# Nanobody mutants against ribulose-phosphate 3-epimerase

Target, ribulose-phosphate 3-epimerase from the Terrabacteria group: MSRIAASVLAADFGRLGEVVAESEAAGVDRFHLDVMDGHFVPNLTFGPVVIEAIRKRTDRPLDVHAMVREPERLAPDLVRAGADLLAFHLEATPHPHRLLEAIRGLGAKAGIAVNPGTPVEALADLLELTDQVLLMSVNPGFAGQRFIERTYRRLETLVRMRRDEGLGFEIAVDGGVKPENAGRLAGLGADVLVAASGLYNGRPVAENLAAYREALGDPGGALPR

Starting nanobody, numbered sequentially along the chain: QVQLVESGGGSVQAGGSLRLSCAASGNTSGIVIMGWFRQGPGKEREGVASILLEDDVTYYTDSVKGRFTISQDNAKNTIYLQMNSLKPEDTAMYFCAGLSLKEASAGDYAALAYWGRGTQVTVSS

A model of the two together, with the target as the first chain:
Amino acid sequence: MSRIAASVLAADFGRLGEVVAESEAAGVDRFHLDVMDGHFVPNLTFGPVVIEAIRKRTDRPLDVHAMVREPERLAPDLVRAGADLLAFHLEATPHPHRLLEAIRGLGAKAGIAVNPGTPVEALADLLELTDQVLLMSVNPGFAGQRFIERTYRRLETLVRMRRDEGLGFEIAVDGGVKPENAGRLAGLGADVLVAASGLYNGRPVAENLAAYREALGDPGGALPR
Amino acid sequence: QVQLVESGGGSVQAGGSLRLSCAASGNTSGIVIMGWFRQGPGKEREGVASILLEDDVTYYTDSVKGRFTISQDNAKNTIYLQMNSLKPEDTAMYFCAGLSLKEASAGDYAALAYWGRGTQVTVSS
């Protein structure tokens, strides 16, 4: 069954302790934190201080998604702050193989994210070192985006690549994931679904999470009536 | 609109101390994190220290741990950076930054950052 990662960036940072407690009590499987540098993407966030704040309040897994230029420079800080998994963008470094090794050497699981326009096949020679592929279903760091339908085909390709080489990496999907598409993503082989505004939208987290869980009980995804 | 104003920069000999201040003014109610970044000669801008204003959780980059302390005075909407045991490699333009969540709750936007103009710190050997 696919796991639900709660995207903290979509929640109220001014009440981070309450957000983490409510999400954990509702039963989210892990937390997901986007870190942005204003260079790789147009927005800026603070990563390490938020990671430490989350870490102090929960022992649930924390997946950190670094949308930063030169991720090599920030990776030690993010892992030391408490990231259990650190994903960087393939497009952000000329040395992704070296960085995957470095993240593992720091004691974290190593992930690699790909933008919607980057062929997933570009990951082929990296997958033996990879604990998670993070498949972006929107262009990271831009407003007003809808789930990109080509993600389903890209997910199928990743599942096939994993099977053909007998590998065990997780596949996570991030961007516009809602109950309406969660079942199909899970049925196609997504292991982790990153839930953002579908989880943090003014209604209780437990109710929003239940909608995702219901959709995950349908292995073919929600079908149109 | 938010304005961030740094002060307290200057020149100091190695081993010395300086204290930077960053006062936030304007519509500051949405700012949840503040911090310090620096850019040395010929280098990229890097994070130095940050503080989550709600509960005083702090973070420091390794090169300054044990030497620098970030703090806040919530009543004055001000953060400070106490810099002790300064080294020539700490020479940089220091920028205050603040993060507002107003844009973070609008769907696909992550956050809105505000930047000060910077204050120069020069550490001579």

All structures and binding effects described here were inferred by computation, and none was observed experimentally.

## CDR2 and the surface around target Phe46

The first mutant, D55P with Y59K and L101I, scored below the starting design, which remained the running best. Pro55 touched target Leu16 and Gly17 but gave up the salt bridge to Arg57. Lys59 traded a hydrogen bond to target Asp77 for a salt bridge to Glu52, while Ile101 added contacts with target Leu9 and Phe46. The pose shifted, and no single mutation could be blamed.

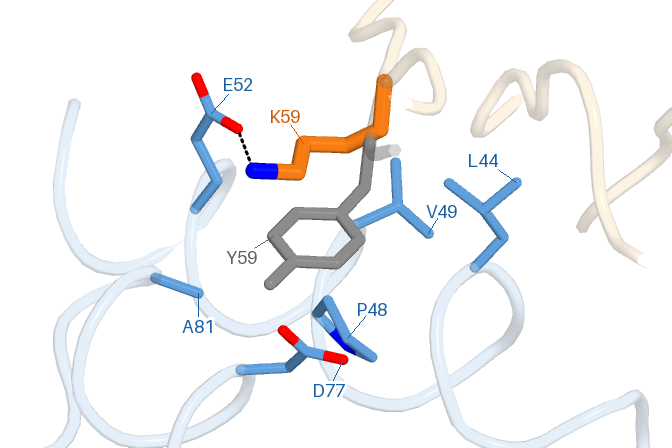
Y59K near target Pro48, Val49, Glu52 and Asp77, with the old side chain gray, the new one orange and target residues blue. Throughout, dashed lines are the polar contacts of just the one model drawn; the text goes by what most predictions agree on, which may be fewer bonds.

Combining G35E, S50M and A97I was predicted to be damaging. Met50 touched target Phe46 and Val49, as serine had, but Glu35 and Ile97 found no firm partner. The nanobody moved, and its framework Phe37 lost target Phe46. The larger side chains may have crowded this nonpolar patch.

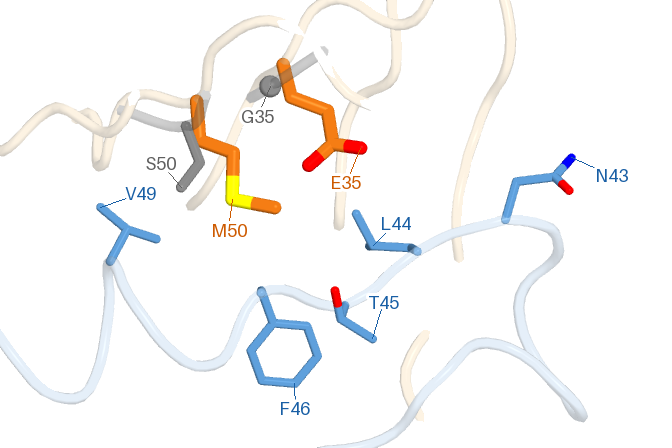
S50M and G35E beside target Thr45, Phe46 and Val49.

L99D, in CDR3, scored far below the running best. Leu99 had rested against target Thr45 and Phe46, whereas the mutant could not be placed reliably on the target. Burying a carboxylate against an aromatic ring would probably cost hydration with little in return.

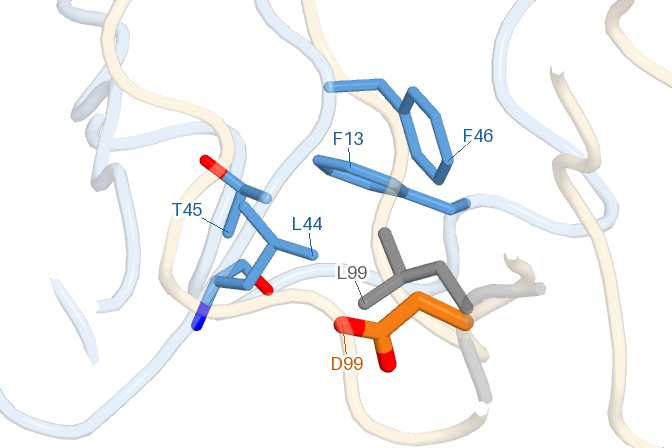
L99D, overlaid on the earlier design's pose, near target Thr45 and Phe46.

## Around target Leu9, Phe13 and Val49

A111H was predicted to be advantageous and became the running best. In CDR3, Ala111 had only grazed target Asn43 and Leu44. Histidine lay against target Leu9 and Phe13 and hydrogen-bonded to the Leu9 backbone, while binder Leu99 also reached Phe13. A small polar ring seemed well suited to a site offering both nonpolar side chains and exposed backbone.

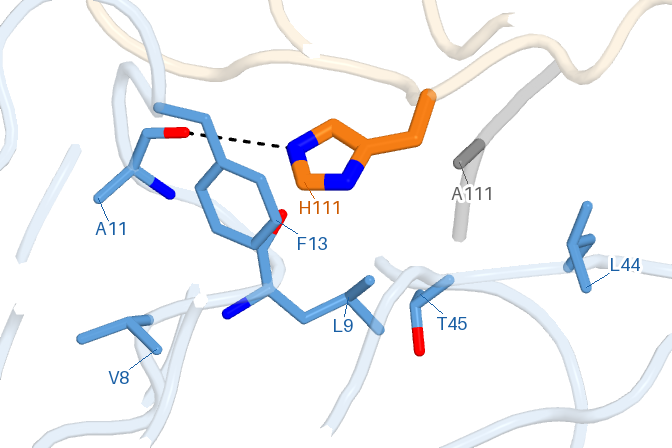
A111H among target Leu9, Ala11 and Phe13.

The CDR1 mutation I33F scored far below the new running best. Ile33 had bridged target Phe46 and Val49; phenylalanine touched Thr45 and Phe46 instead. The pose changed, and binder Glu44 lost a salt bridge to target Arg69. The ring was probably too bulky for the isoleucine's place.

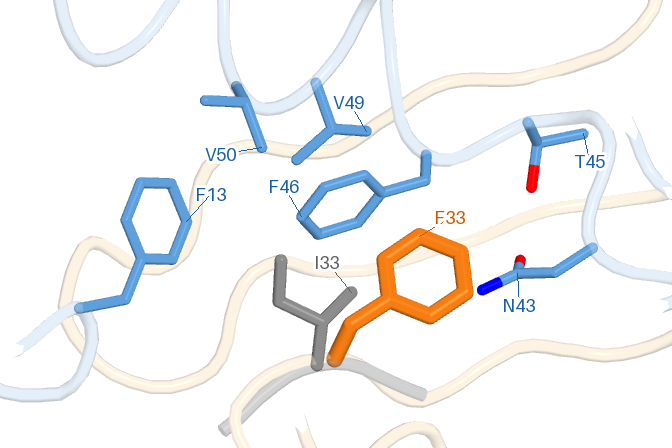
I33F beside target Thr45, Phe46 and Val49.

Together, V57L, E103K and D108E scored above the running best and were carried forward. In CDR2, Leu57 kept valine's contacts with target Val49 and Ala53 and extended along the helix to Glu52 and Lys56. In CDR3, Glu108 settled against target Ser197, which aspartate had only brushed, and position 103 had no lasting contact before or after. Longer reach may have helped, though the contributions were not separated.

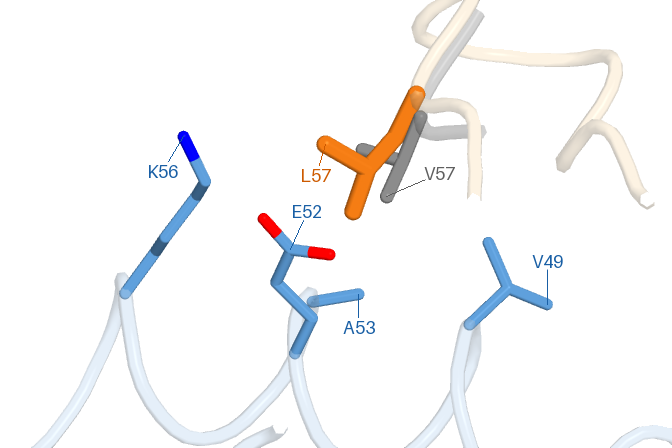
V57L against target Val49, Glu52, Ala53 and Lys56.

L101S was predicted to be advantageous, giving a new running best. The CDR3 leucine had leaned on target Asp12 and Phe13. Serine instead hydrogen-bonded to the Phe13 backbone, and binder His111 gained a bond to the backbone of target Ala11. A small hydroxyl side chain apparently let the two loops fit together more closely.

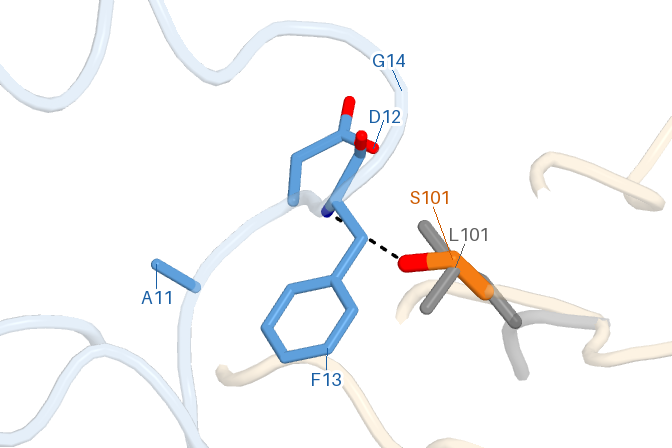
L101S beside target Ala11, Asp12 and Phe13.

## Flanking loops and charged edges

The mutant carrying E54S, D55E and A113N scored above the running best and replaced it. Position 54 remained marginal, near target Gly14. The longer Glu55 formed salt bridges with target Lys56 and Arg57, where aspartate had reached only Arg57. Asn113 kept alanine's contact with target Leu44 and added hydrogen bonds to Asn43 and the Leu44 backbone. Either set of polar contacts could explain the gain.

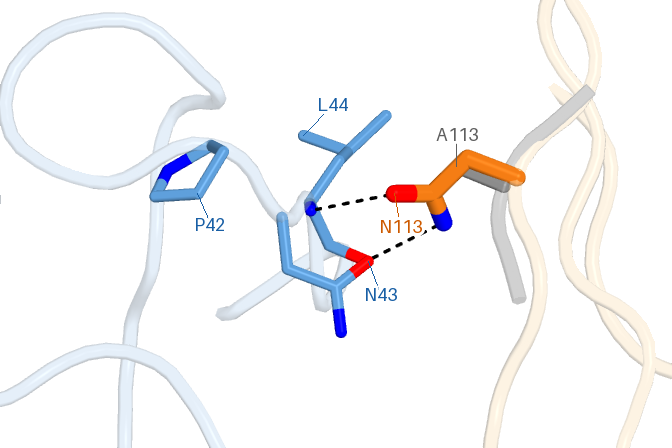
A113N beside target Pro42, Asn43 and Leu44.

V32F with E55D and H111W was predicted to be severely damaging. Phe32 touched target Phe13 and Gly14 just as valine had, and Asp55 lost the bridge to target Lys56. Trp111 spread onto target Met36, Asn43 and Thr45 but lacked histidine's backbone hydrogen bonds. The wider contact apparently did not repay the polar losses.

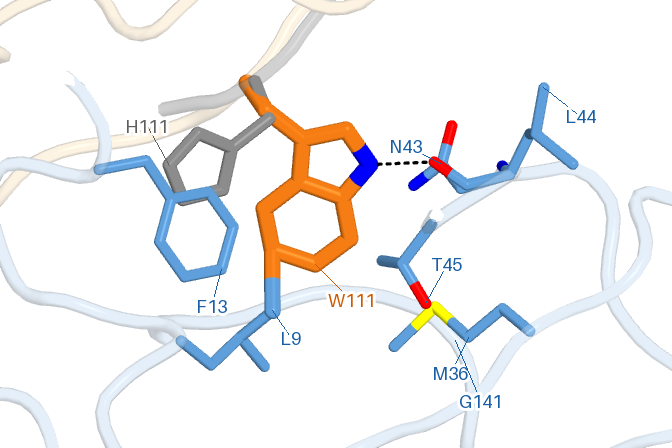
H111W among target Leu9, Phe13, Met36, Asn43 and Thr45.

S54G was predicted to be tolerated, scoring about level with the running best, and was not kept. Serine had scarcely reached target Gly14, and glycine had no stable partner, so this side chain probably contributed little. Binder Ile33 also lost target Val49 without evident cost.

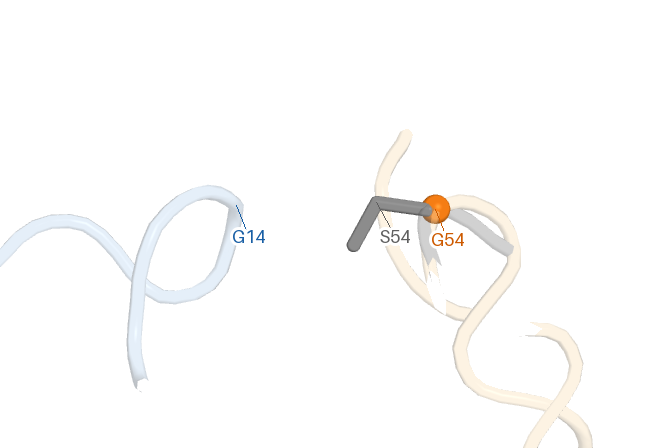
S54G near target Gly14.

## Along target Leu9 to Gly14

G98A, Y109L and H111P together scored below the running best. Position 98 stayed at the fringe of target Phe46. Leu109 touched target Leu9 and Ala10, but the backbone-to-backbone hydrogen bond between Tyr109 and Ala10 disappeared. Pro111, which cannot donate a hydrogen bond, retained only target Phe13. A new bond from binder Lys103 to the Ala10 backbone seemingly did not compensate.

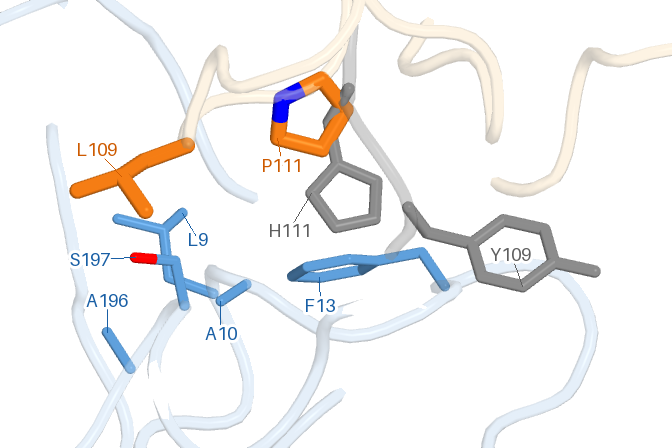
Y109L and H111P near target Leu9, Ala10 and Phe13, with the old binder overlaid on the new pose.

The combination of L52V, S101T and Y109R fell far below the running best. Val52 made firmer contact with target Val49 than leucine had, and Arg109 kept the backbone bond to target Ala10 while adding a salt bridge to Asp12. Thr101, however, lost serine's bond to the target Phe13 backbone. That loss may have mattered, but the contacts did not clearly explain so large a drop.

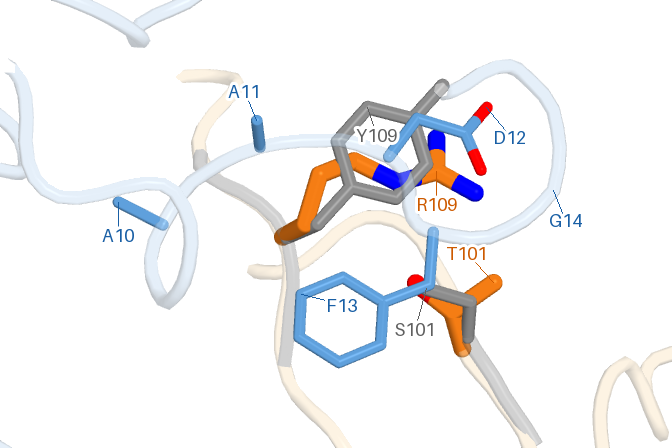
Y109R and S101T along target Ala10, Asp12 and Phe13.

On its own, H111W was predicted to be severely damaging. Tryptophan touched target Leu9, Phe13 and Thr45 but again lacked the bonds to the Leu9 and Ala11 backbone. Binder Phe37 and Ser50 also lost target Phe46, suggesting that the larger ring disturbed its surroundings. This mutation alone was therefore enough for a drop like that of the earlier mutant containing it.

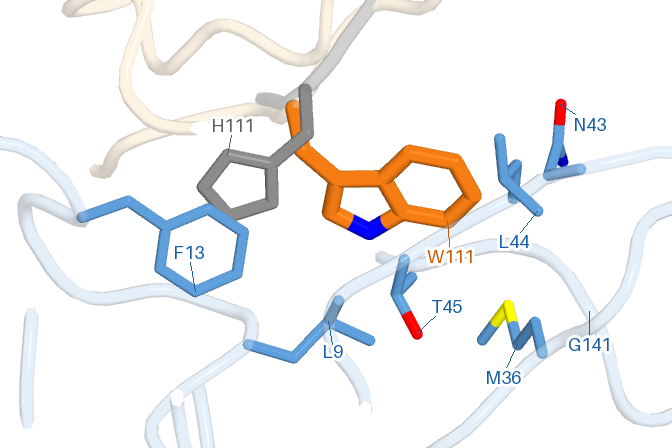
H111W near target Leu9, Phe13 and Thr45.

S101F scored below the running best. The ring covered target Ala11, Asp12 and Phe13, but serine's hydrogen bond was gone, as was the bond from binder His111 to target Ala11. As with leucine, nonpolar bulk here appeared to come at the expense of bonds to the target backbone.

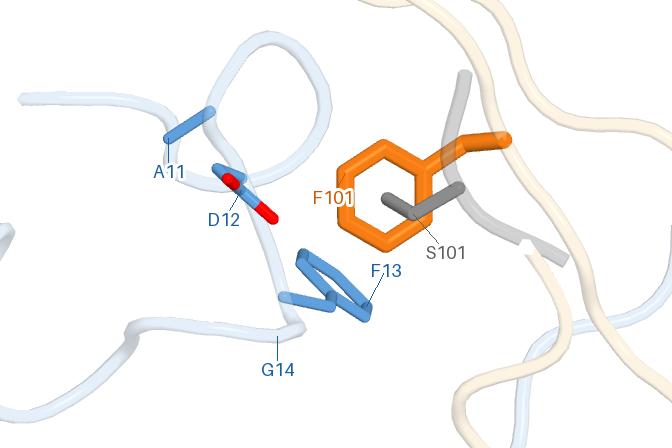
S101F against target Ala11, Asp12 and Phe13.

## Target Val49 and Ser197

I33Y, L52G and Y59N were jointly predicted to be highly damaging. Tyr33 kept target Phe46 and Val49 and added Phe13 and Val50, while Gly52 gave up most of leucine's light contacts. Asn59 hydrogen-bonded to target Glu52 instead of Asp77, and binder Asn113 lost target Leu44. The result fitted the idea that an aromatic ring is too large at position 33, without isolating it.

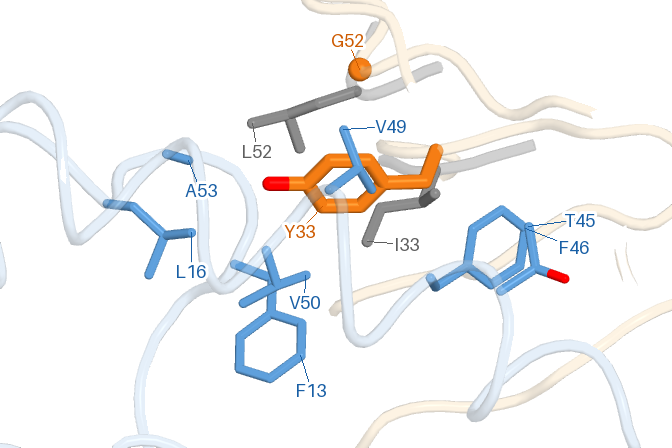
I33Y and L52G near target Phe13, Phe46, Val49 and Val50.

E108N was predicted to be neutral, and the running best was unchanged. Glutamate had rested on target Ser197, whereas asparagine only skimmed it and the nearby Tyr200 and Asn201. Neither the charge nor that contact seemed essential.

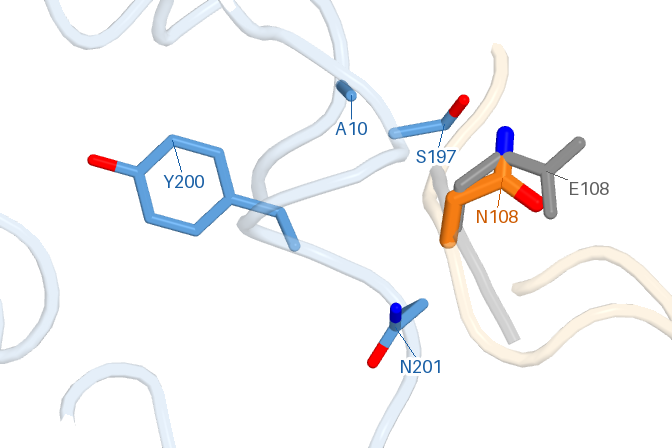
E108N near target Ala10, Ser197, Tyr200 and Asn201.

## The resulting interface

The best design overall carried E54S, D55E, V57L, L101S, E103K, D108E, A111H and A113N. It scored far above the start, and its interface was predicted with confidence.

Final sequence: QVQLVESGGGSVQAGGSLRLSCAASGNTSGIVIMGWFRQGPGKEREGVASILLSEDLTYYTDSVKGRFTISQDNAKNTIYLQMNSLKPEDTAMYFCAGLSSKKASAGEYAHLNYWGRGTQVTVSS

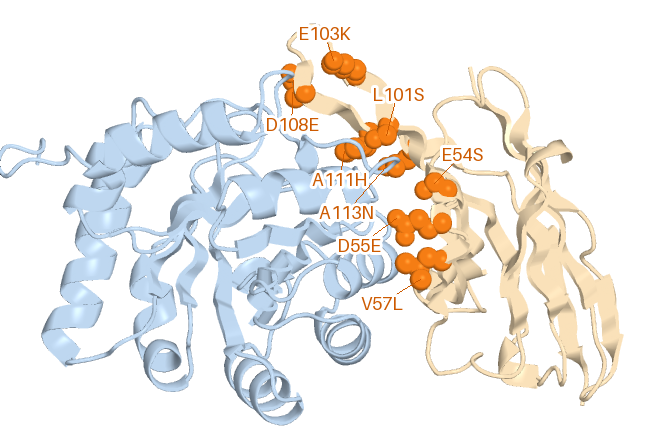
The final complex, with the target pale blue, the binder pale orange and side chains that differ from the start as orange spheres.

The predictions favored nonpolar cover for target Phe13, Leu44, Phe46 and Val49, supplied by binder Val32, Ile33, Phe37, Leu57, Leu99 and Trp115. They also favored hydrogen bonds to the target backbone from Leu9 to Phe13, made by a small Ser101, a compact His111 and the main chain of Tyr109. Single mutations gave the clearest support for Ile33, Leu99, Ser101 and His111.

At the edges, the favored design paired Glu55 with target Lys56 and Arg57, Tyr59 with target Asp77, and Asn113 with target Asn43 and Leu44, although these were changed only in combinations. Binder positions 54 and 108 tolerated substitution.

The predictions argued against an acid at binder position 99, an aromatic ring at 33, large nonpolar side chains at 101 and tryptophan at 111. Along the target's Leu9 to Phe13 stretch, they preferred well-placed backbone hydrogen bonds to extra bulk.